# Editing a minibinder against a helix-turn-helix protein

Our target is a helix-turn-helix protein from Murimonas intestini.

Target sequence: MAEILSYNGDYINRVFKKQTGRSILNYCQTVCMEEAARLLSTTTLDVQTIIKQLRYENRTHFNRLFKEYFQMTPGEYRVRHRKAMK

Starting binder: MNEELIRLVLRLLLALDQKSSFKTLFREAKEVARAAKDVDPELARELQEIVDAADKALKHGHSSSSKEEDYVVKLLEILFKIIRKLRKKSQ

Here is the predicted structure of the unmutated complex.
């Protein structure tokens, strides 16, 4: 009888962190925050729509992380970069 | 166009973080490969080859945890190249 074993997710997470210097979750958050910033600067989508498109479930958590990454709220980011769009 | 690929990459990253089954992980990888054709067809082809090999291993019932880990590591290497490409384009 053939035995089928699942891959070791903890090992994969360690490989990921070794190669990137970051956990999978942290790396995903980075990609998400950078994409959110791009959408804020290039579109008129409201923040809730951006959160939904990026599949972030918690607006309060999103706003906190965004502020940690960019040192301003999403709304402040849009105002600053809307002027740069000309 | 890039929005679809970015969304699919984020789904795959979340599946990795959540330790999704090998089958589920490579189902997501197939979607990334499809979307990546418009961005980097060579990387898309490389990813599709790994997806096909993983699918064959699942269908034949000859996969082991060490073999599955090898496929997932190869998936990660290609995924990093795709992510780097996406981040450079957004600059």
């Amino acid at each position: 009888m053939a035995e089928i074993l699942s891959y070791n997710g903890d090992y994969i997470n360690r490989v990921f962190k070794k190669q990137t210097g970051r956990s999978i979750l942290n790396y995903c958050q980075t990609v998400c925050m950078e994409e959110a910033a791009r959408l804020l600067s290039t579109t008129t989508l409201d923040v809730q729509t951006i959160i939904k498109q990026l599949r972030y479930e918690n607006r309060t958590h999103f706003n906190r992380l965004f502020k940690e990454y960019f040192q301003m709220t999403p709304g402040e980011y849009r105002v600053r970069h809307r002027k740069a769009m000309k | 166009m890039n929005e679809e690929l970015i969304r699919l990459v984020l789904r795959l990253l979340l599946a990795l973080d959540q330790k999704s089954s090998f089958k589920t992980l490579f189902r997501e990888a197939k979607e990334v490969a499809r979307a990546a054709k418009d961005v980097d067809p060579e990387l898309a082809r490389e990813l599709q080859e790994i997806v096909d090999a993983a699918d064959k291993a699942l269908k034949h019932g000859h996969s082991s945890s060490s073999k599955e880990e090898d496929y997932v590591v190869k998936l990660l290497e290609i995924l990093f190249k795709i992510i780097r490409k996406l981040r450079k384009k957004s600059q």

Every structure and binding outcome we discuss is a computer prediction, and none has been measured.

## Step 1: L79A

With the starting binder as our baseline, L79A raises predicted affinity for the target, so we carry it forward. Position 79, in the binder's fourth helix, makes no lasting target contact as leucine or alanine. The differences lie elsewhere: binder Leu13 trades target Phe16 for Tyr27, and binder Asp17 gains a hydrogen bond to target Asn13. Perhaps the smaller side chain lets the helices settle differently, but any effect is indirect.

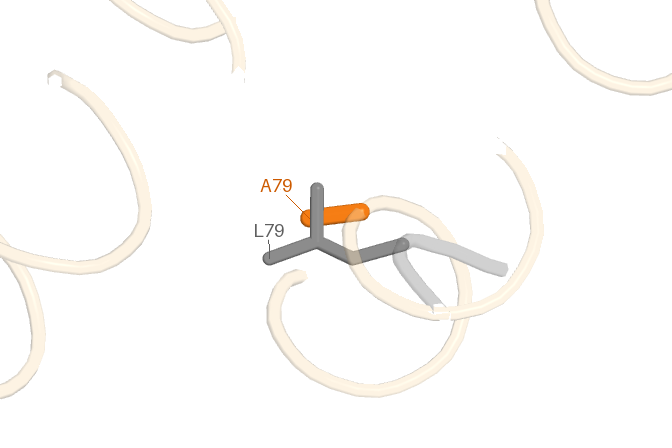
L79A, with no target residue near enough to draw; close-ups show old side chains in gray, new ones in orange and target residues in blue. These views use one predicted model apiece and draw its polar contacts as dashes; the text follows the consensus of the predictions, so the two can differ.

## Step 2: L10H

The L10H variant is one to drop, with far weaker predicted binding. Leu10, in the binder's first helix, rests against target Cys28 and Val31. With histidine there, the model cannot place the binder reliably. We can infer that a polar ring is a poor substitute for leucine on this greasy patch.

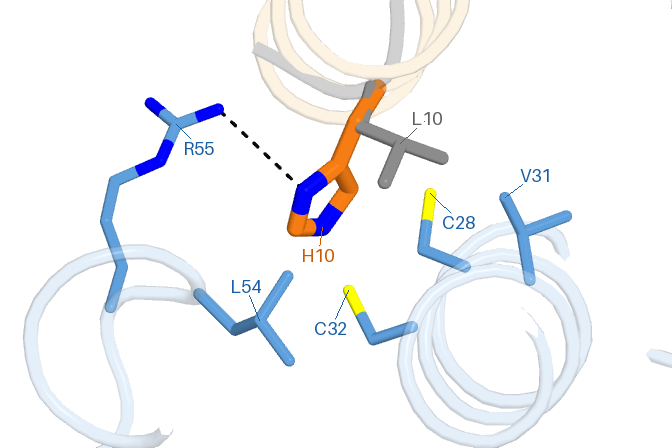
L10H, with target Cys28, Val31, Cys32 and Leu54.

## Step 3: E69Y and R87V

It would seem that E69Y and R87V together leave predicted affinity much lower. Both sit in the binder's fourth helix. Glu69 touches target Tyr7 and hydrogen-bonds to the Asn8 backbone, while Arg87 hydrogen-bonds to target Tyr27 and forms a salt bridge with Glu34. The variant has no dependable docked arrangement. Valine cannot make arginine's polar interactions, but either edit could be responsible.

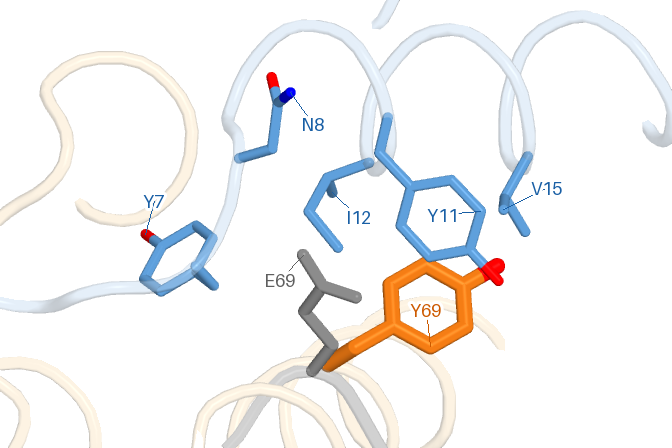
E69Y, laid onto the earlier design's pose, with target Tyr7, Asn8, Tyr11 and Ile12.

## Step 4: K19F and S21L

Predicted affinity after K19F and S21L is reduced. We are now in the loop after the binder's first helix. Lys19 lies against target Tyr7 and Gly9, whereas phenylalanine meets Ile4 and Tyr7. Binder Ser21 only grazes the target, and leucine finds no stable partner. The added hydrophobic bulk apparently buys little here, and binder Ser65 also loses touch with target Ser6.

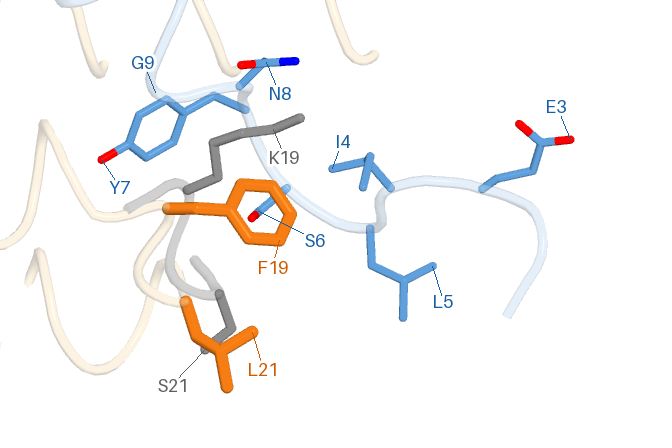
K19F and S21L, with the target's Glu3 to Gly9 stretch.

## Step 5: L10I, L14W and K19Q

Per the model, L10I, L14W and K19Q together probably lower affinity. In the binder's first helix, Ile10 gives up target Cys28 and reaches Cys32, Glu35 and Leu54. Trp14 spreads well beyond leucine's contact with target Cys28, even hydrogen-bonding to the Leu54 backbone. Meanwhile, binder Gln19 lets go of target Tyr7, and binder Asp17 loses target Asn13 and Ile24. Notice that a wider reach need not mean a better fit.

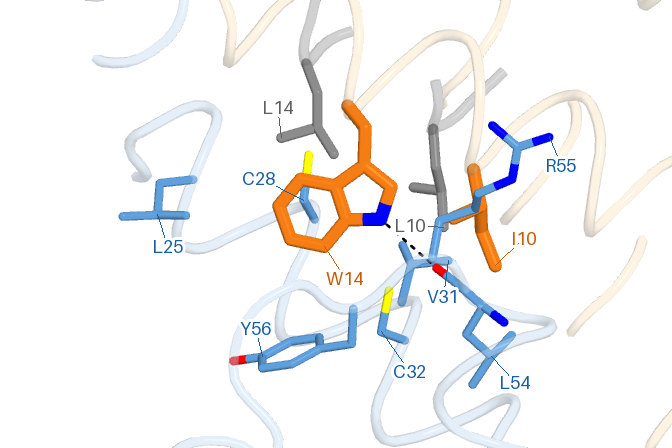
L14W and L10I, with target Leu25, Cys28, Val31, Cys32 and Leu54.

## Step 6: R7G and S20V

Against the best design so far, R7G and S20V raise predicted affinity greatly, and we keep both. Binder positions 7, in the first helix, and 20, in the loop, only skim the target before and after. Yet binder Leu8 now meets target Arg55, and binder Phe22 and Glu68 gain hydrogen bonds to the target's backbone at Glu3 and Tyr7, respectively. Removing an arginine near target Arg55 may relieve crowding or repulsion, though we cannot separate the edits.

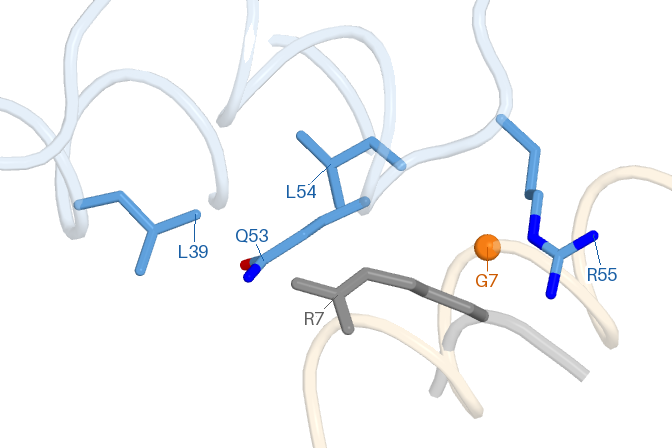
R7G, with target Leu39, Gln53, Leu54 and Arg55.

## Step 7: I6E and F80H

The variant with I6E and F80H is predicted to bind far worse, so we set it aside. Binder Ile6 leans on target Glu35, and a glutamate there brings negative charges together. Binder His80 keeps phenylalanine's neighbours, target Thr20 and Tyr27, but offers them a more polar ring. Binder Arg87 also loses its salt bridge to target Glu35. Repulsion is a plausible cause, although histidine may contribute.

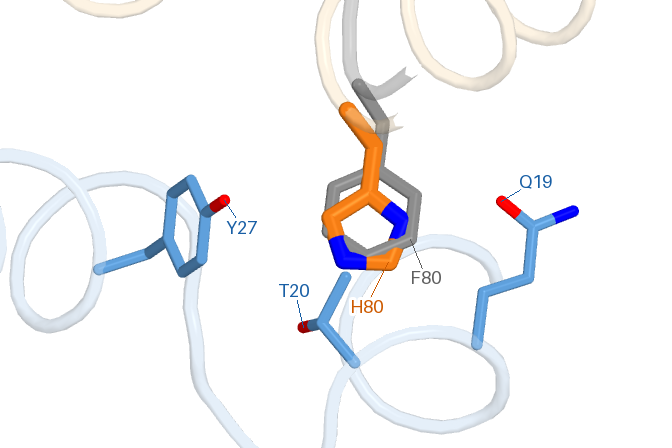
F80H, with target Gln19, Thr20 and Tyr27.

## Step 8: V20A and R87Y

V20A with R87Y would seem to leave affinity much lower in the prediction. Binder Tyr87 still touches target Val31 and hydrogen-bonds to Glu34, but arginine's salt bridges to Glu34 and Glu35 are gone. Binder Ala20 gains a backbone hydrogen bond to target Tyr7, while binder Leu16 and Lys19 lose their bonds to that residue. Both the missing charge and the rearranged loop could matter.

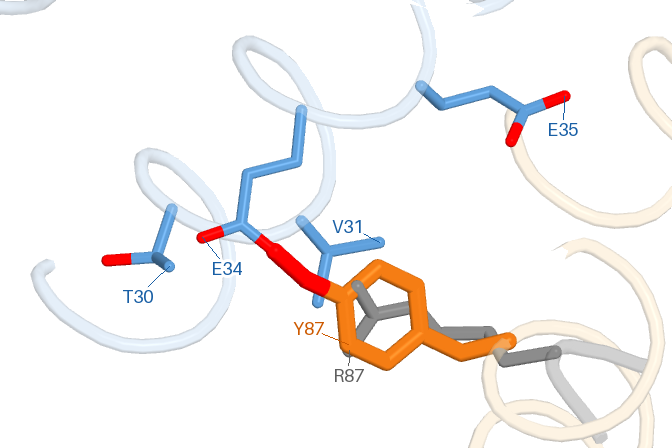
R87Y, with target Thr30, Val31, Glu34 and Glu35.

## Step 9: E4N and L25V

Predicted affinity after E4N and L25V is essentially unchanged, so we stay with the best design so far. Binder Asn4 sits more firmly against target Gln53 than glutamate does. Position 25, in the binder's second helix, just brushes target Leu5 as either leucine or valine. These look like peripheral positions with some room for variation.

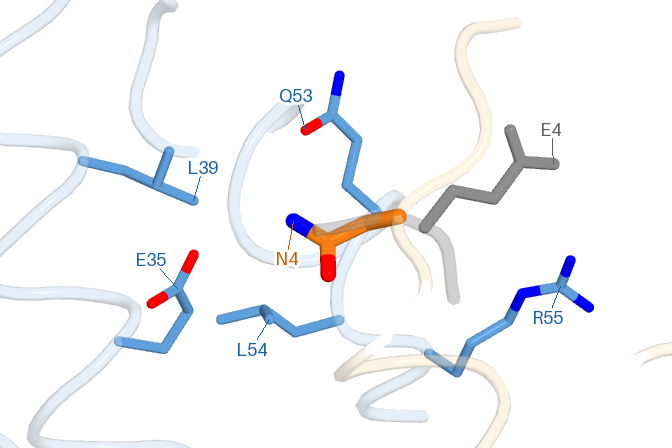
E4N, with target Glu35, Gln53, Leu54 and Arg55.

## Step 10: I6E, L10F and V73P

According to the model, I6E, L10F and V73P probably cut affinity sharply. No trustworthy complex emerges, so we reason from the old contacts. Binder Glu6 would again face target Glu35. Binder Phe10 would need room where leucine fits against target Cys28, Val31 and Cys32. Proline replaces a valine that touches target Val15, and could disrupt the binder's fourth helix. Any of these might be enough.

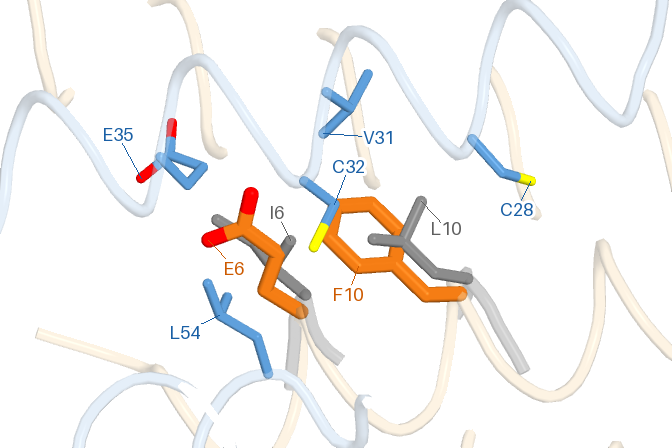
L10F and I6E, laid onto the earlier design's pose, with target Cys28, Val31, Cys32 and Glu35.

## Step 11: I6L

Relative to the best design so far, I6L lowers predicted affinity. Binder Leu6 keeps isoleucine's contact with target Glu35 and adds Val31, so the contacts alone don't explain the loss. The two side chains share size and hydrophobicity, which suggests that branching matters here.

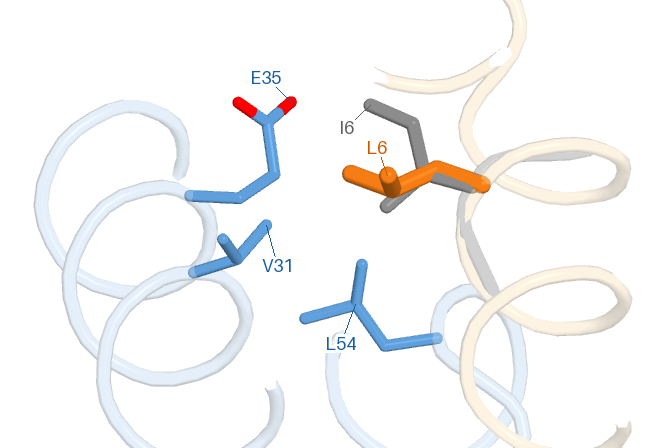
I6L, with target Val31, Glu35 and Leu54.

## Step 12: V72Q

The V72Q variant brings no real gain or loss in predicted binding, and we leave it behind. Val72, in the binder's fourth helix, touches target Tyr7 and Ile12, and glutamine retains only Ile12. Binder Leu16 and Lys19 lose hydrogen bonds to target Tyr7, while the fourth helix picks up contacts with target Tyr7, Tyr11 and Val15. These changes may roughly cancel.

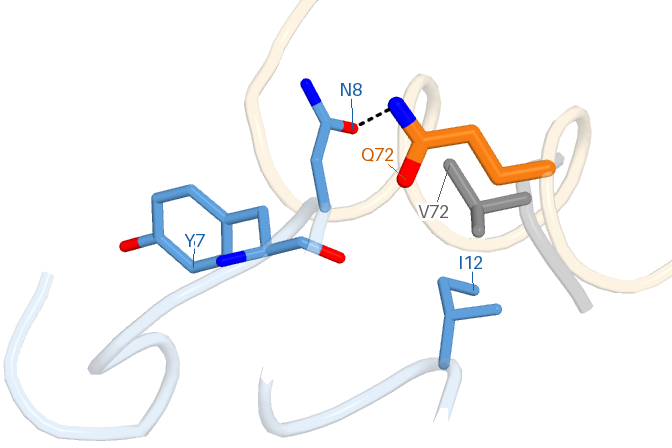
V72Q, with target Tyr7, Asn8 and Ile12.

## Step 13: R11E and L76K

It appears that R11E and L76K leave predicted affinity far lower. The model finds no convincing way to dock this variant. Binder Arg11 has only a glancing contact with target Arg55, where glutamate might seem welcome. Binder Leu76, however, nestles among target Ile12, Phe16 and Ile24. Burying lysine's charge there is the likelier problem, although neither edit is tested alone.

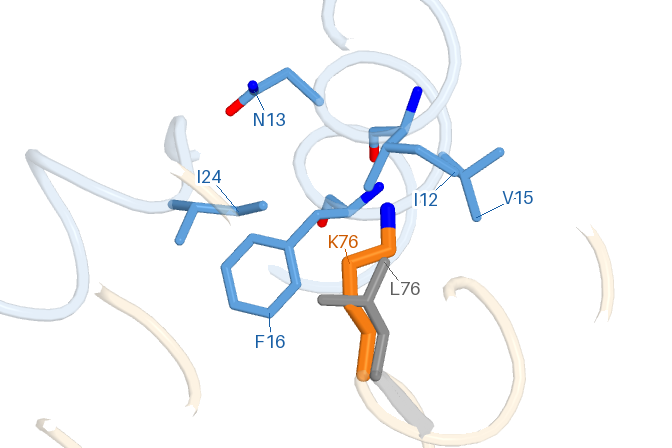
L76K, laid onto the earlier design's pose, with target Ile12, Val15, Phe16 and Ile24.

## Step 14: E3W, L14E and K19I

After E3W, L14E and K19I, computed affinity is reduced. Binder Trp3 gives up a salt bridge to target Arg38, gaining contact with Leu45 and a hydrogen bond to Gln53. Binder Glu14 loses target Leu25 and puts a charge beside Cys28. Binder Ile19 meets target Leu5 but lacks lysine's hydrogen bond to the Tyr7 backbone. Whatever tryptophan offers, it apparently falls short of the losses.

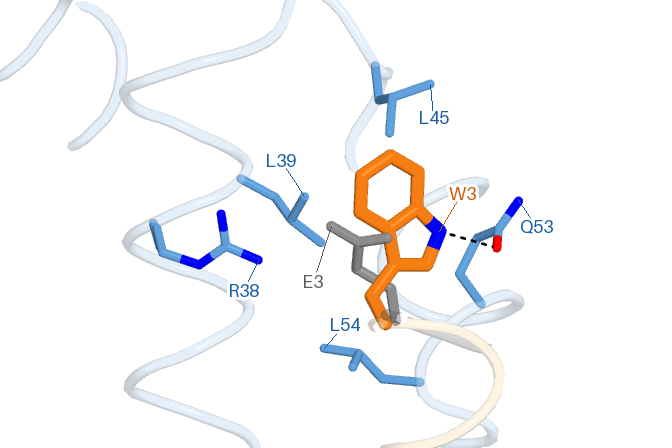
E3W, with target Arg38, Leu39, Leu45 and Gln53.

## Step 15: I6L and F22L

The model suggests that I6L and F22L probably lower affinity. Phe22, in the binder's second helix, lies against target Glu3 and Leu5 and shares a backbone hydrogen bond with Glu3. Leucine loses that bond and makes only faint contact. Binder Leu6 again touches target Val31 and Glu35. Since I6L is unfavorable by itself, we cannot say how much F22L costs.

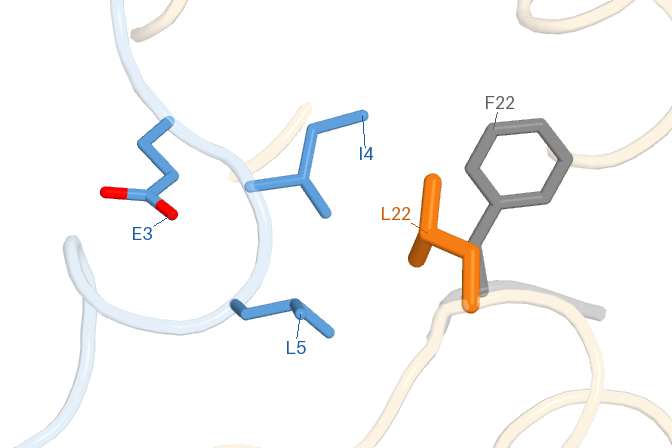
F22L, with target Glu3, Ile4 and Leu5.

## Step 16: E3T, E68M and V72W

Compared with the best design so far, E3T, E68M and V72W raise predicted affinity, and all three go forward. Binder Thr3 exchanges the salt bridge to target Arg38 for a hydrogen bond to Glu35 and contacts with Gln53 and Leu54. Binder Met68 gives up glutamate's hydrogen bonds to target Ser6 and Tyr7, while binder Trp72 offers Tyr7 and Ile12 a broader surface. Binder Gln18 and Val20 now pair backbone to backbone with target Gly9 and Tyr7, respectively. That pairing may help, but the credit belongs to the combination.

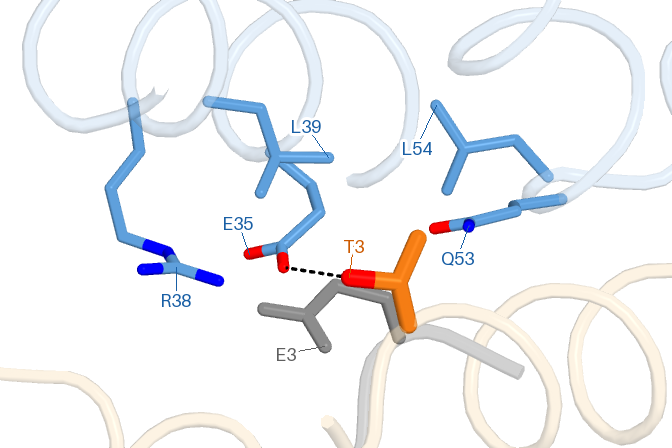
E3T, with target Glu35, Arg38, Leu39, Gln53 and Leu54.

## Step 17: E69L

The E69L variant is a draw in predicted binding, so the binder keeps Glu69. Both side chains rest on target Tyr11, suggesting that the charge is dispensable in this setting. Binder Leu76 and Phe80 gain contacts with target Val15 and Thr20, perhaps offsetting the backbone hydrogen bonds that binder Leu16 and Gln18 lose.

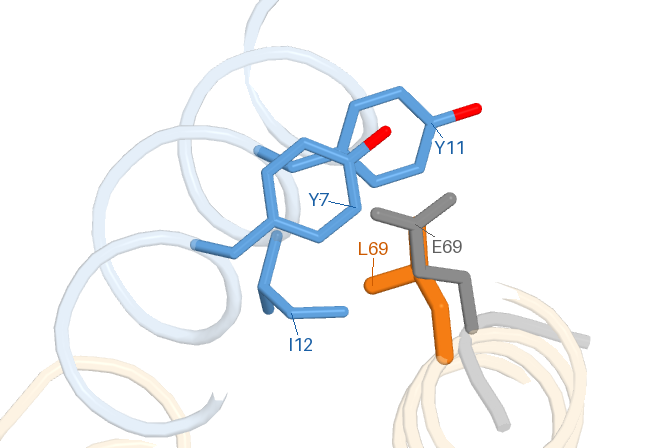
E69L, with target Tyr7, Tyr11 and Ile12.

## Step 18: L10Y, K19R and F22W

It would seem that L10Y, K19R and F22W leave modelled affinity much lower. The binder moves to a different placement. Its Tyr10 leaves target Val31 and reaches Leu25, Gln29 and Tyr56, and its Arg19 turns to target Leu5. Binder Trp22 loses phenylalanine's whole hold on target Ile4 through Tyr7. The larger side chains may not fit the earlier arrangement, though we cannot single one out.

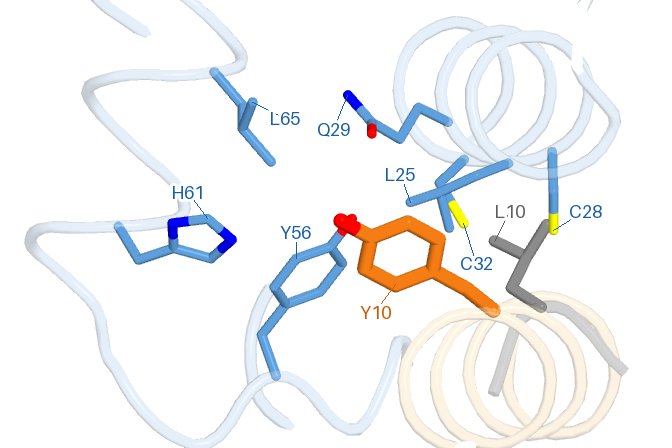
L10Y, with target Leu25, Cys28, Gln29, Cys32 and Tyr56.

## What this target wants from a binder

Our best design overall comes from step 16 and carries E3T, R7G, S20V, E68M, V72W and L79A. Its predicted binding is far better than the starting binder's, and its interface is modelled with confidence.

Final binder: MNTELIGLVLRLLLALDQKVSFKTLFREAKEVARAAKDVDPELARELQEIVDAADKALKHGHSSSSKMEDYWVKLLEIAFKIIRKLRKKSQ

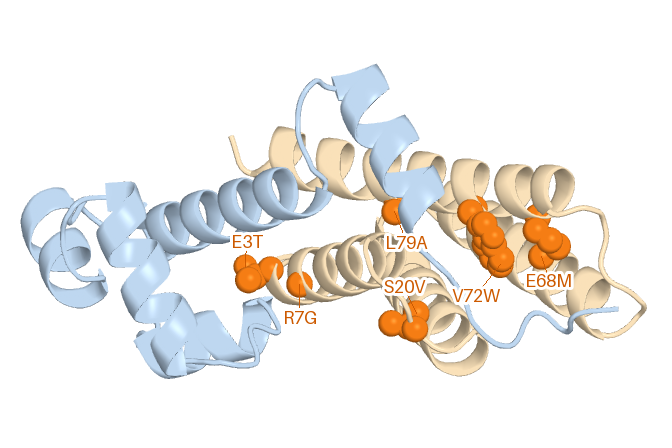
The final complex, with the target in pale blue, the binder in pale orange and the side chains that differ from the start as orange spheres.

The predictions favor a hydrophobic face built from the binder's first and fourth helices. Binder Leu10, Leu13 and Leu14 gather around target Cys28, while binder Trp72, Leu76 and Phe80 cover target Tyr7, Ile12, Phe16 and Tyr27. Shape seems to count: single edits favor leucine over histidine at binder position 10, and isoleucine over leucine at position 6.

Around that face, the favored design has binder Thr3 hydrogen-bonding to target Glu35 and binder Arg87 pairing with target Glu34. The binder's loop makes backbone hydrogen bonds with target Tyr7 and Gly9, and binder Phe22 lies along the same target stretch. Small residues at binder positions 7 and 79 accompany predicted gains, while positions 4, 25, 69 and 72 tolerate some change.

The predictions argue against rings at binder position 10, an acid at 6, charges at 14 or 76, proline at 73, and replacing Lys19, Phe22 or Arg87. Most of those warnings come from combined edits, so we hold them with some caution.